# Mutating a nanobody against human TLR5

A loop glutamate stands out at this site on human Toll-like receptor 5 (TLR5), the innate immune sensor of flagellin: three residues of the starting nanobody hydrogen-bond to it. All structures and outcomes here are computed, with a prediction rather than an assay deciding each comparison.

Target sequence: YKYDAYLCFSSKDFTWVQNALLKHLDTQYSDQNRFNLCFEERDFVPGENRIANIQDAIWNSRKIVCLVSRHFLRDGWCLEAFSYAQGRCLSDLNSALIMVVVGSLSQYQLMKHQSIRGFVQKQQYLRWPEDLQDVGWFLHKLSQQI

Starting nanobody: EVQLVESGGGLVQPGGSLRLSCAASGFTFSDYAMGWFRQAPGQEREFVALISWSGGSTDYSDSAKGRFTISRDNAKNTVYLQMNSLKPEDTGVYFCAAVEYIYPSSGTYDYWGQGTQVTVSS

Folding the sequences together gives this model.
Amino acid sequence: YKYDAYLCFSSKDFTWVQNALLKHLDTQYSDQNRFNLCFEERDFVPGENRIANIQDAIWNSRKIVCLVSRHFLRDGWCLEAFSYAQGRCLSDLNSALIMVVVGSLSQYQLMKHQSIRGFVQKQQYLRWPEDLQDVGWFLHKLSQQI
Amino acid sequence: EVQLVESGGGLVQPGGSLRLSCAASGFTFSDYAMGWFRQAPGQEREFVALISWSGGSTDYSDSAKGRFTISRDNAKNTVYLQMNSLKPEDTGVYFCAAVEYIYPSSGTYDYWGQGTQVTVSS
């Protein structure tokens, strides 16, 4: 695989993703970081078909990390990427799709979205912590799954 | 239109207390974590305190811990900072800020107030 993980998130979340995740995980942000990550704002080819870029990112990445916020759930491209990544995982013995819930989204609110409902019913997701003291432990846990 | 309006700043002697308030409008207040930041002249804006959207978790900078208390009232769309045992180094402009997902970096916050001046001087 070209990448350890493709990070799929709404562009409205980019500043948070950069400060909270990329600075601690991505090797291009620091050579002390562990993972070669892919994300749209840096790694997509300008002028290329967006769905082609998403499909290439999914197939060239060992893991797919979807950062599910209310902005993610309002973005049709993010939901299509989630559904496409699930299709890749159907034939795998190990799940390649990692779901992370961010923000004040309840299980009831998540269950309204058909694309993610299977993961939500099984509680197959990580949740970004409500307590800053848990951020380090969360990053360790996410790193173990990647 | 989103608005965050701070109040309660002023001049106080060392050892004194102030209570800051921040009234929020234009967004679903209970979906946002709220923070307080401060900035002295010529300094970078620094984290002071954070409270989760439910109020169930709080966090403080080392300098605020033990002296300051953040709280919120979701029915009034208001966040508070109770500042006790104030020191001259607490002087600065205090900003209220709102973010959907917690992280202490000012770069992650979506909305900011205009700030209220706090001056601790004998």

Numbering runs sequentially along each chain, not by an antibody scheme. Mutations are always in the binder.

1. Glu100→Gln + Pro104→Asp. In CDR3, Glu100 forms a salt bridge with target Arg70 and a hydrogen bond with His71, while Pro104 rests on target Leu132. Once both mutations are introduced, the predicted interaction weakens. The new residues only graze the target. Losing the salt bridge is a likely cause, though it is not tested alone.

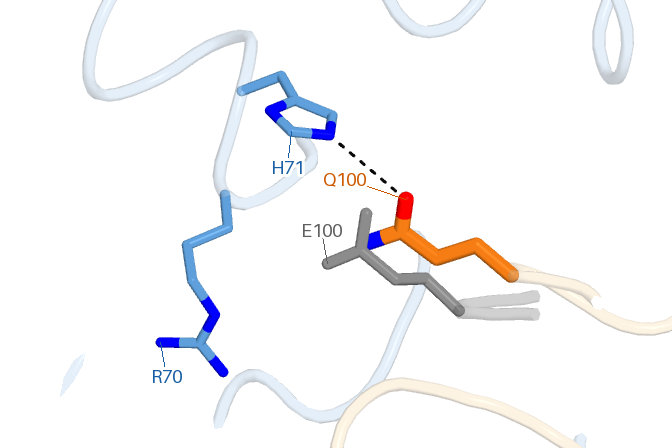
Glu100→Gln beside target Arg70 and His71, with the old side chain gray, the new one orange and target residues blue. Only one of the repeated predictions is pictured each time, with dashes for its possible hydrogen bonds; a bond that most other predictions lack is treated as absent in the text.

2. Ser52→His + Tyr101→Val. Ser52 in CDR2 hydrogen-bonds to the loop glutamate, target Glu130. Tyr101 in CDR3 hydrogen-bonds to target Asp13 and lies against Trp16, Ser69, Val102 and Gly103. Judged against the baseline, this candidate's modelled hold is far looser. No reliable placement emerges. Histidine may crowd the glutamate, and valine may be too short to fill the tyrosine's space.

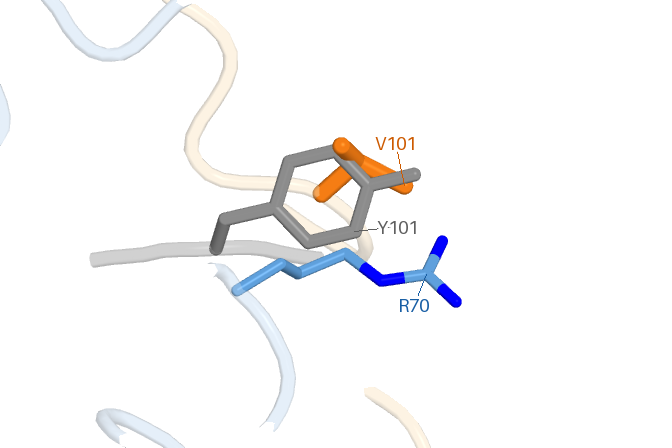
Tyr101→Val with target Arg70, the old binder overlaid on the new pose.

3. Ala33→Arg + Val99→Ile + Pro104→Asp. Ala33 in CDR1 and Val99 in CDR3 make no lasting target contact; Pro104 touches target Leu132. With these mutations, the binder is predicted to grip far more loosely than the baseline. Its position becomes uncertain, so contacts offer no explanation, although added bulk at the loop bases could disturb their shape.

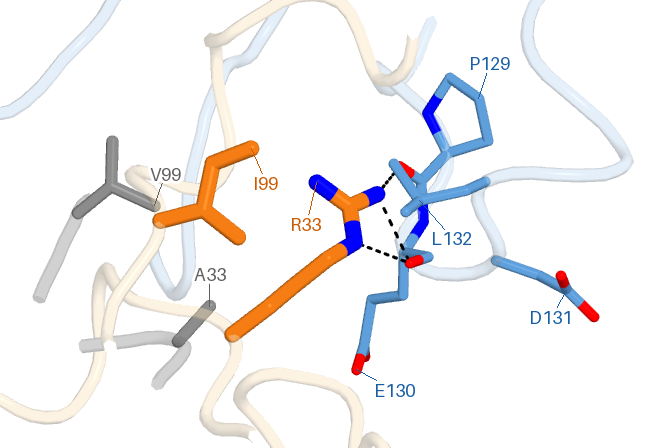
Ala33→Arg + Val99→Ile with target Pro129, Glu130, Asp131 and Leu132.

4. Ile102→Asn + Tyr103→Thr. In CDR3, Ile102 lies along target Pro129 to Leu132, its backbone bonded to Trp128. Tyr103 touches target Ala20 and Val135 and hydrogen-bonds to His24. For this pair, binding is expected to fall sharply. The binder finds no convincing pose, plausibly because two smaller polar side chains supply too little hydrophobic surface.

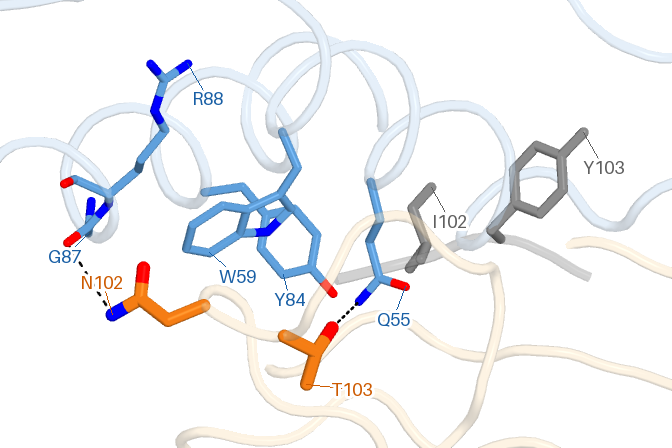
Ile102→Asn + Tyr103→Thr with target Gln55, Trp59, Tyr84 and Arg88, the old binder overlaid on the new pose.

5. Phe27→Arg + Pro104→Asp. Phe27 in CDR1 has no stable target partner, and Pro104 sits on target Leu132. The computed result is approximate parity with the baseline, which stays unchanged. Arg27 makes no lasting contact either, and Asp104 only brushes the leucine. The proline's packing therefore seems dispensable.

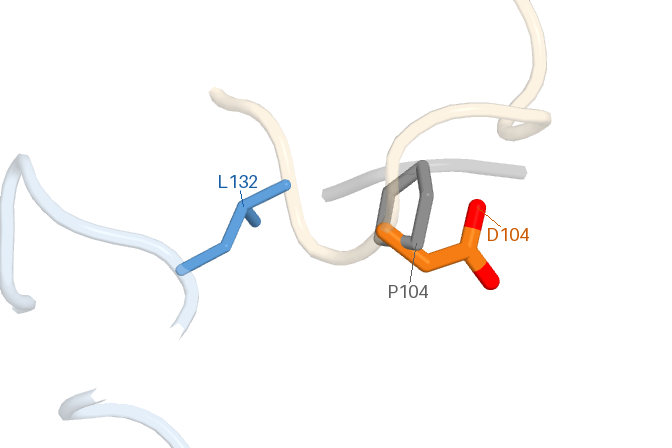
Pro104→Asp beside target Leu132.

6. Trp53→Tyr + Pro104→Asp. Trp53 in CDR2 covers target Gly103, Ser104 and Glu130, hydrogen-bonding to the last; Pro104 meets target Leu132. Once both mutations are in, the predicted interaction strengthens, and this candidate becomes the baseline. Tyr53 still touches target Ser104 and Glu130 but lacks the hydrogen bond, and Asp104 hardly reaches the leucine. Contacts are only lost, so they do not explain the gain.

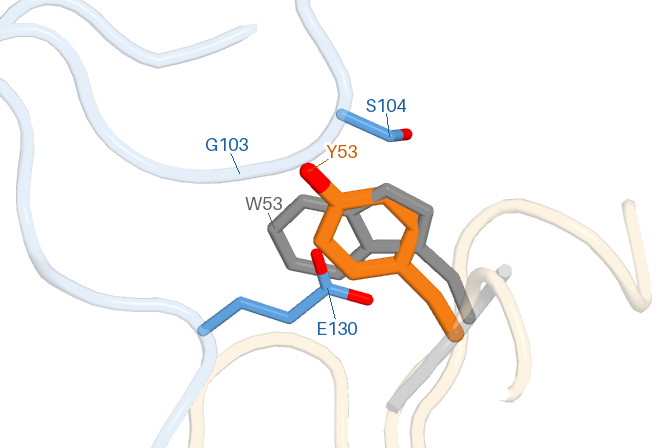
Trp53→Tyr against target Gly103, Ser104 and Glu130.

7. Ala33→Thr + Tyr53→Trp. Ala33 has no regular target contact, while Tyr53 lies on target Ser104 and Glu130. Against the baseline, the modelled hold is slightly firmer, and both mutations carry forward alongside Asp104. Trp53 recovers target Gly103, and binder Tyr101 again packs against target Asp13 and Ser69. Thr33 finds no partner. Fuller packing may account for the small gain.

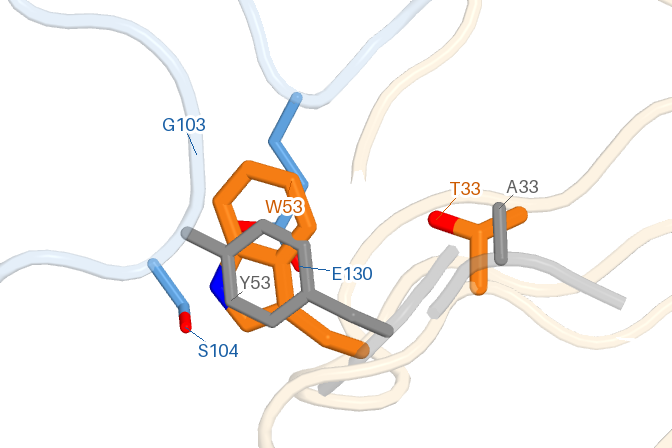
Tyr53→Trp + Ala33→Thr with target Gly103, Ser104 and Glu130.

8. Ser30→Asp + Thr33→Ala. Neither CDR1 residue engages the target consistently. After these mutations, the binder is expected to grip slightly more loosely than the baseline. Asp30 skims target Ser104, Ala33 remains unengaged, and binder Tyr101 loses target Ser69. A subtle shift of the loops is one possible cause.

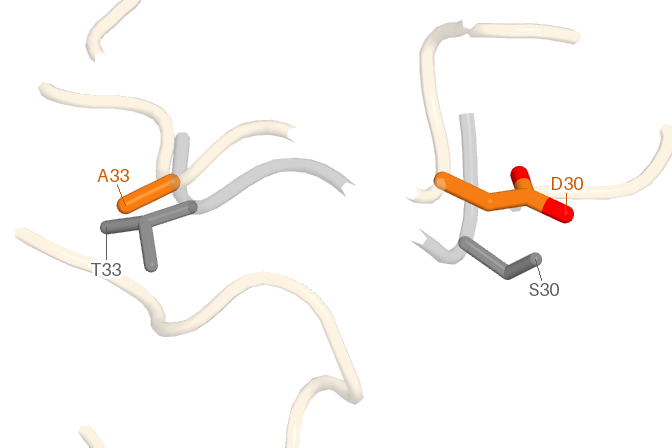
Ser30→Asp + Thr33→Ala, with no target residue near enough to draw.

9. Thr33→Ala + Thr108→Glu. Thr33 lacks a target partner, and Thr108 in CDR3 just brushes target Thr15. For this pair, predicted binding probably falls. Glu108 packs against that threonine, but binder Ser57 loses its hydrogen bond to target Asp131, and binder Glu100 approaches the like charge of target Asp13. Those costs may outweigh the new contact.

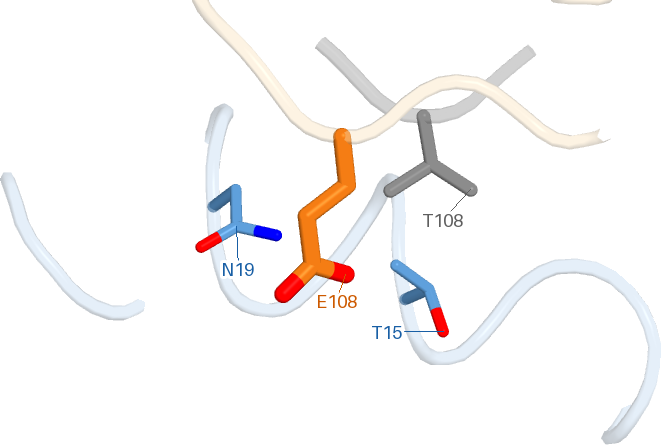
Thr108→Glu near target Thr15 and Asn19.

10. Ser52→His + Trp53→Arg + Asp104→Ile. Ser52 bonds to target Glu130, Trp53 spans target Gly103, Ser104 and Glu130, and Asp104 grazes target Leu132. The computed result is a large loss relative to the baseline, with no dependable pose. Both candidates carrying His52 fare this way, suggesting limited room beside the glutamate, but each also removes an interface aromatic.

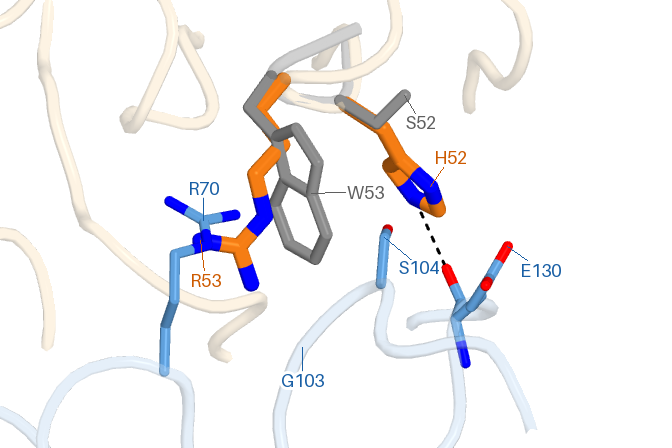
Trp53→Arg + Ser52→His with target Arg70, Gly103, Ser104 and Glu130, the old binder overlaid on the new pose.

11. Thr33→Ala + Ala98→Arg. Neither Thr33 nor Ala98, at the base of CDR3, holds a target contact. Once both are replaced, the predicted interaction weakens greatly. The new residues stay off the target, yet binder Ser54 loses its backbone hydrogen bond to target Glu130. Since Ala33 also appears in much milder outcomes, the likelier culprit is arginine's bulk distorting the loop base.

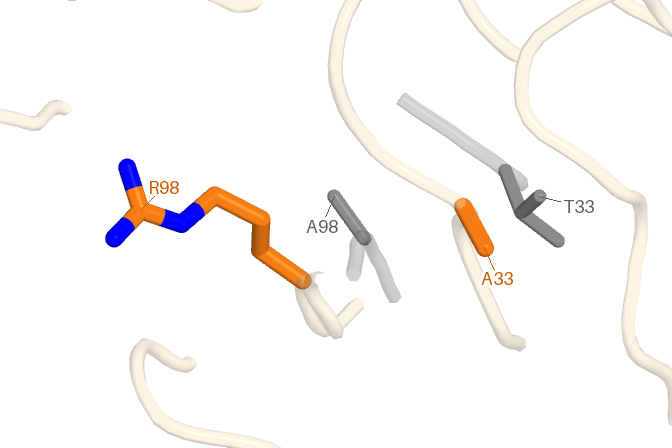
Thr33→Ala + Ala98→Arg, with no target residue within drawing range.

12. Thr33→Ala + Ser57→Thr + Asp59→Tyr. Of these, only Ser57 in CDR2 has a steady partner, hydrogen-bonding to target Asp131. Judged against the baseline, the modelled hold is looser. Tyr59 adds hydrogen bonds to target Asp131 and the Leu132 backbone, but Thr57 loses the serine's bond, and binder Glu100 nears target Asp13. The added contacts apparently fail to compensate.

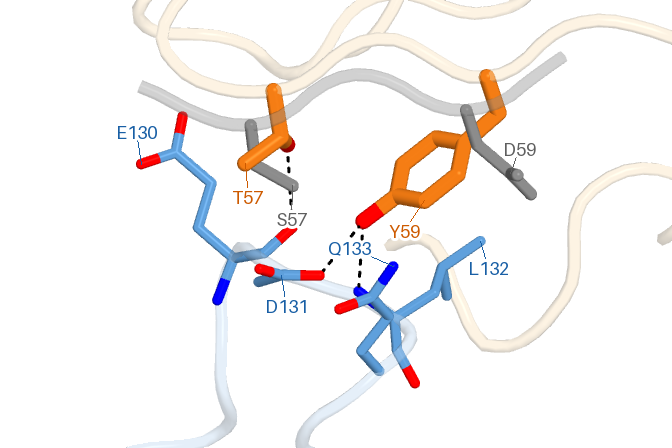
Ser57→Thr + Asp59→Tyr along target Glu130, Asp131, Leu132 and Gln133.

13. Thr33→Tyr + Ser105→Arg + Ser106→Glu + Gly107→Gln + Thr108→Glu. In CDR3, Ser105 and Thr108 lightly touch target Leu132 and Thr15, respectively; the other three have no lasting contact. With all five mutations, the binder is predicted to grip more tightly and becomes the baseline. Tyr33 packs against target Glu130 and hydrogen-bonds to its backbone. Of the new CDR3 residues, only Arg105 grazes the target. Binder Tyr101 trades target Asp13 for a bond to the Arg70 backbone, and binder Ile102 gains a backbone bond to target Trp16. Tyrosine's reach and a resettled CDR3 could both contribute, and their effects cannot be separated.

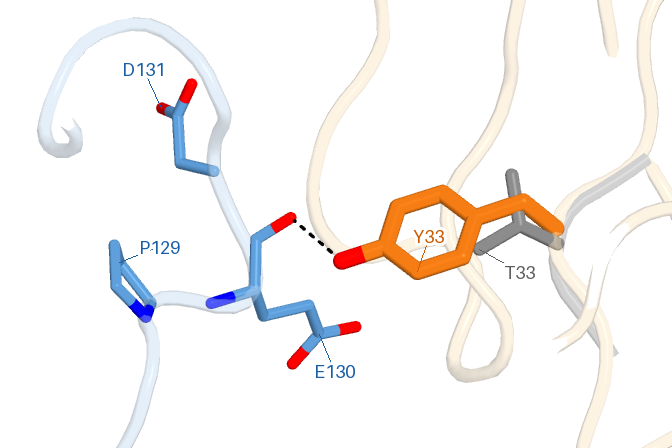
Thr33→Tyr beside target Pro129, Glu130 and Asp131.

14. Asp59→Phe + Arg105→Ala. Asp59 has no stable contact, and Arg105 skims target Leu132. For this pair, binding is expected to stay about level, and the baseline stands. Phe59 meets target Gln133, Ala105 still skims the leucine, and binder Tyr103 loses target Trp16. Both positions look peripheral, though opposing effects could cancel.

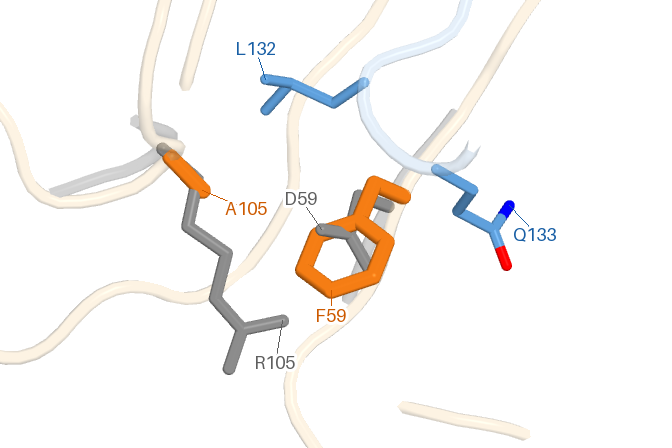
Asp59→Phe + Arg105→Ala near target Leu132 and Gln133.

The best design overall is candidate 13, with a confidently modelled interface and far better predicted binding than the starting nanobody. Its net mutations are Ala33→Tyr + Pro104→Asp + Ser105→Arg + Ser106→Glu + Gly107→Gln + Thr108→Glu.

Final nanobody: EVQLVESGGGLVQPGGSLRLSCAASGFTFSDYYMGWFRQAPGQEREFVALISWSGGSTDYSDSAKGRFTISRDNAKNTVYLQMNSLKPEDTGVYFCAAVEYIYDREQEYDYWGQGTQVTVSS

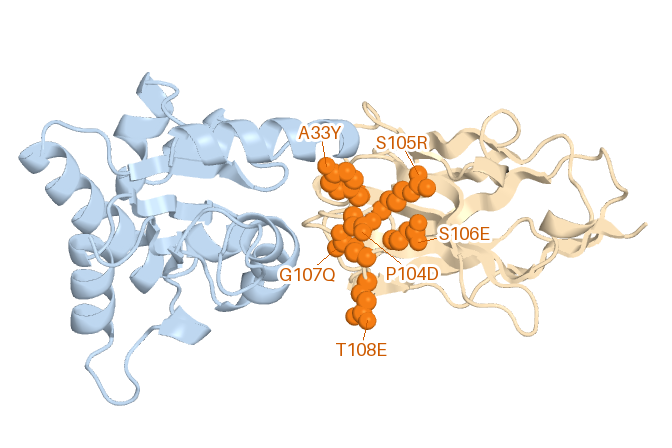
The whole final complex, with the target pale blue, the binder pale orange and side chains that differ from the start as orange spheres.

The predictions favor a binder that surrounds target Glu130, using small hydrogen-bond donors at Ser52 and Ser54 and aromatic rings at 33 and 53. Either tryptophan or tyrosine serves at 53. Binder Ser57 supplies a hydrogen bond to neighbouring target Asp131, and two binder acids, Asp31 and Glu100, pair with target Arg70. In CDR3, large hydrophobic or aromatic side chains are favored at Tyr101, Ile102 and Tyr103, covering target Trp16, Ala20, Val102 and Leu132. Binder positions 104 to 108 make little contact and can accommodate polar or charged residues.

Because every candidate combines mutations, the cautions are inferences. The predictions argue against neutralizing binder Glu100, shrinking residues 101 to 103, placing histidine at 52, or putting arginine at 33, 53 or 98. Extra contacts from an aromatic at 59 bring no predicted gain in the combinations tried.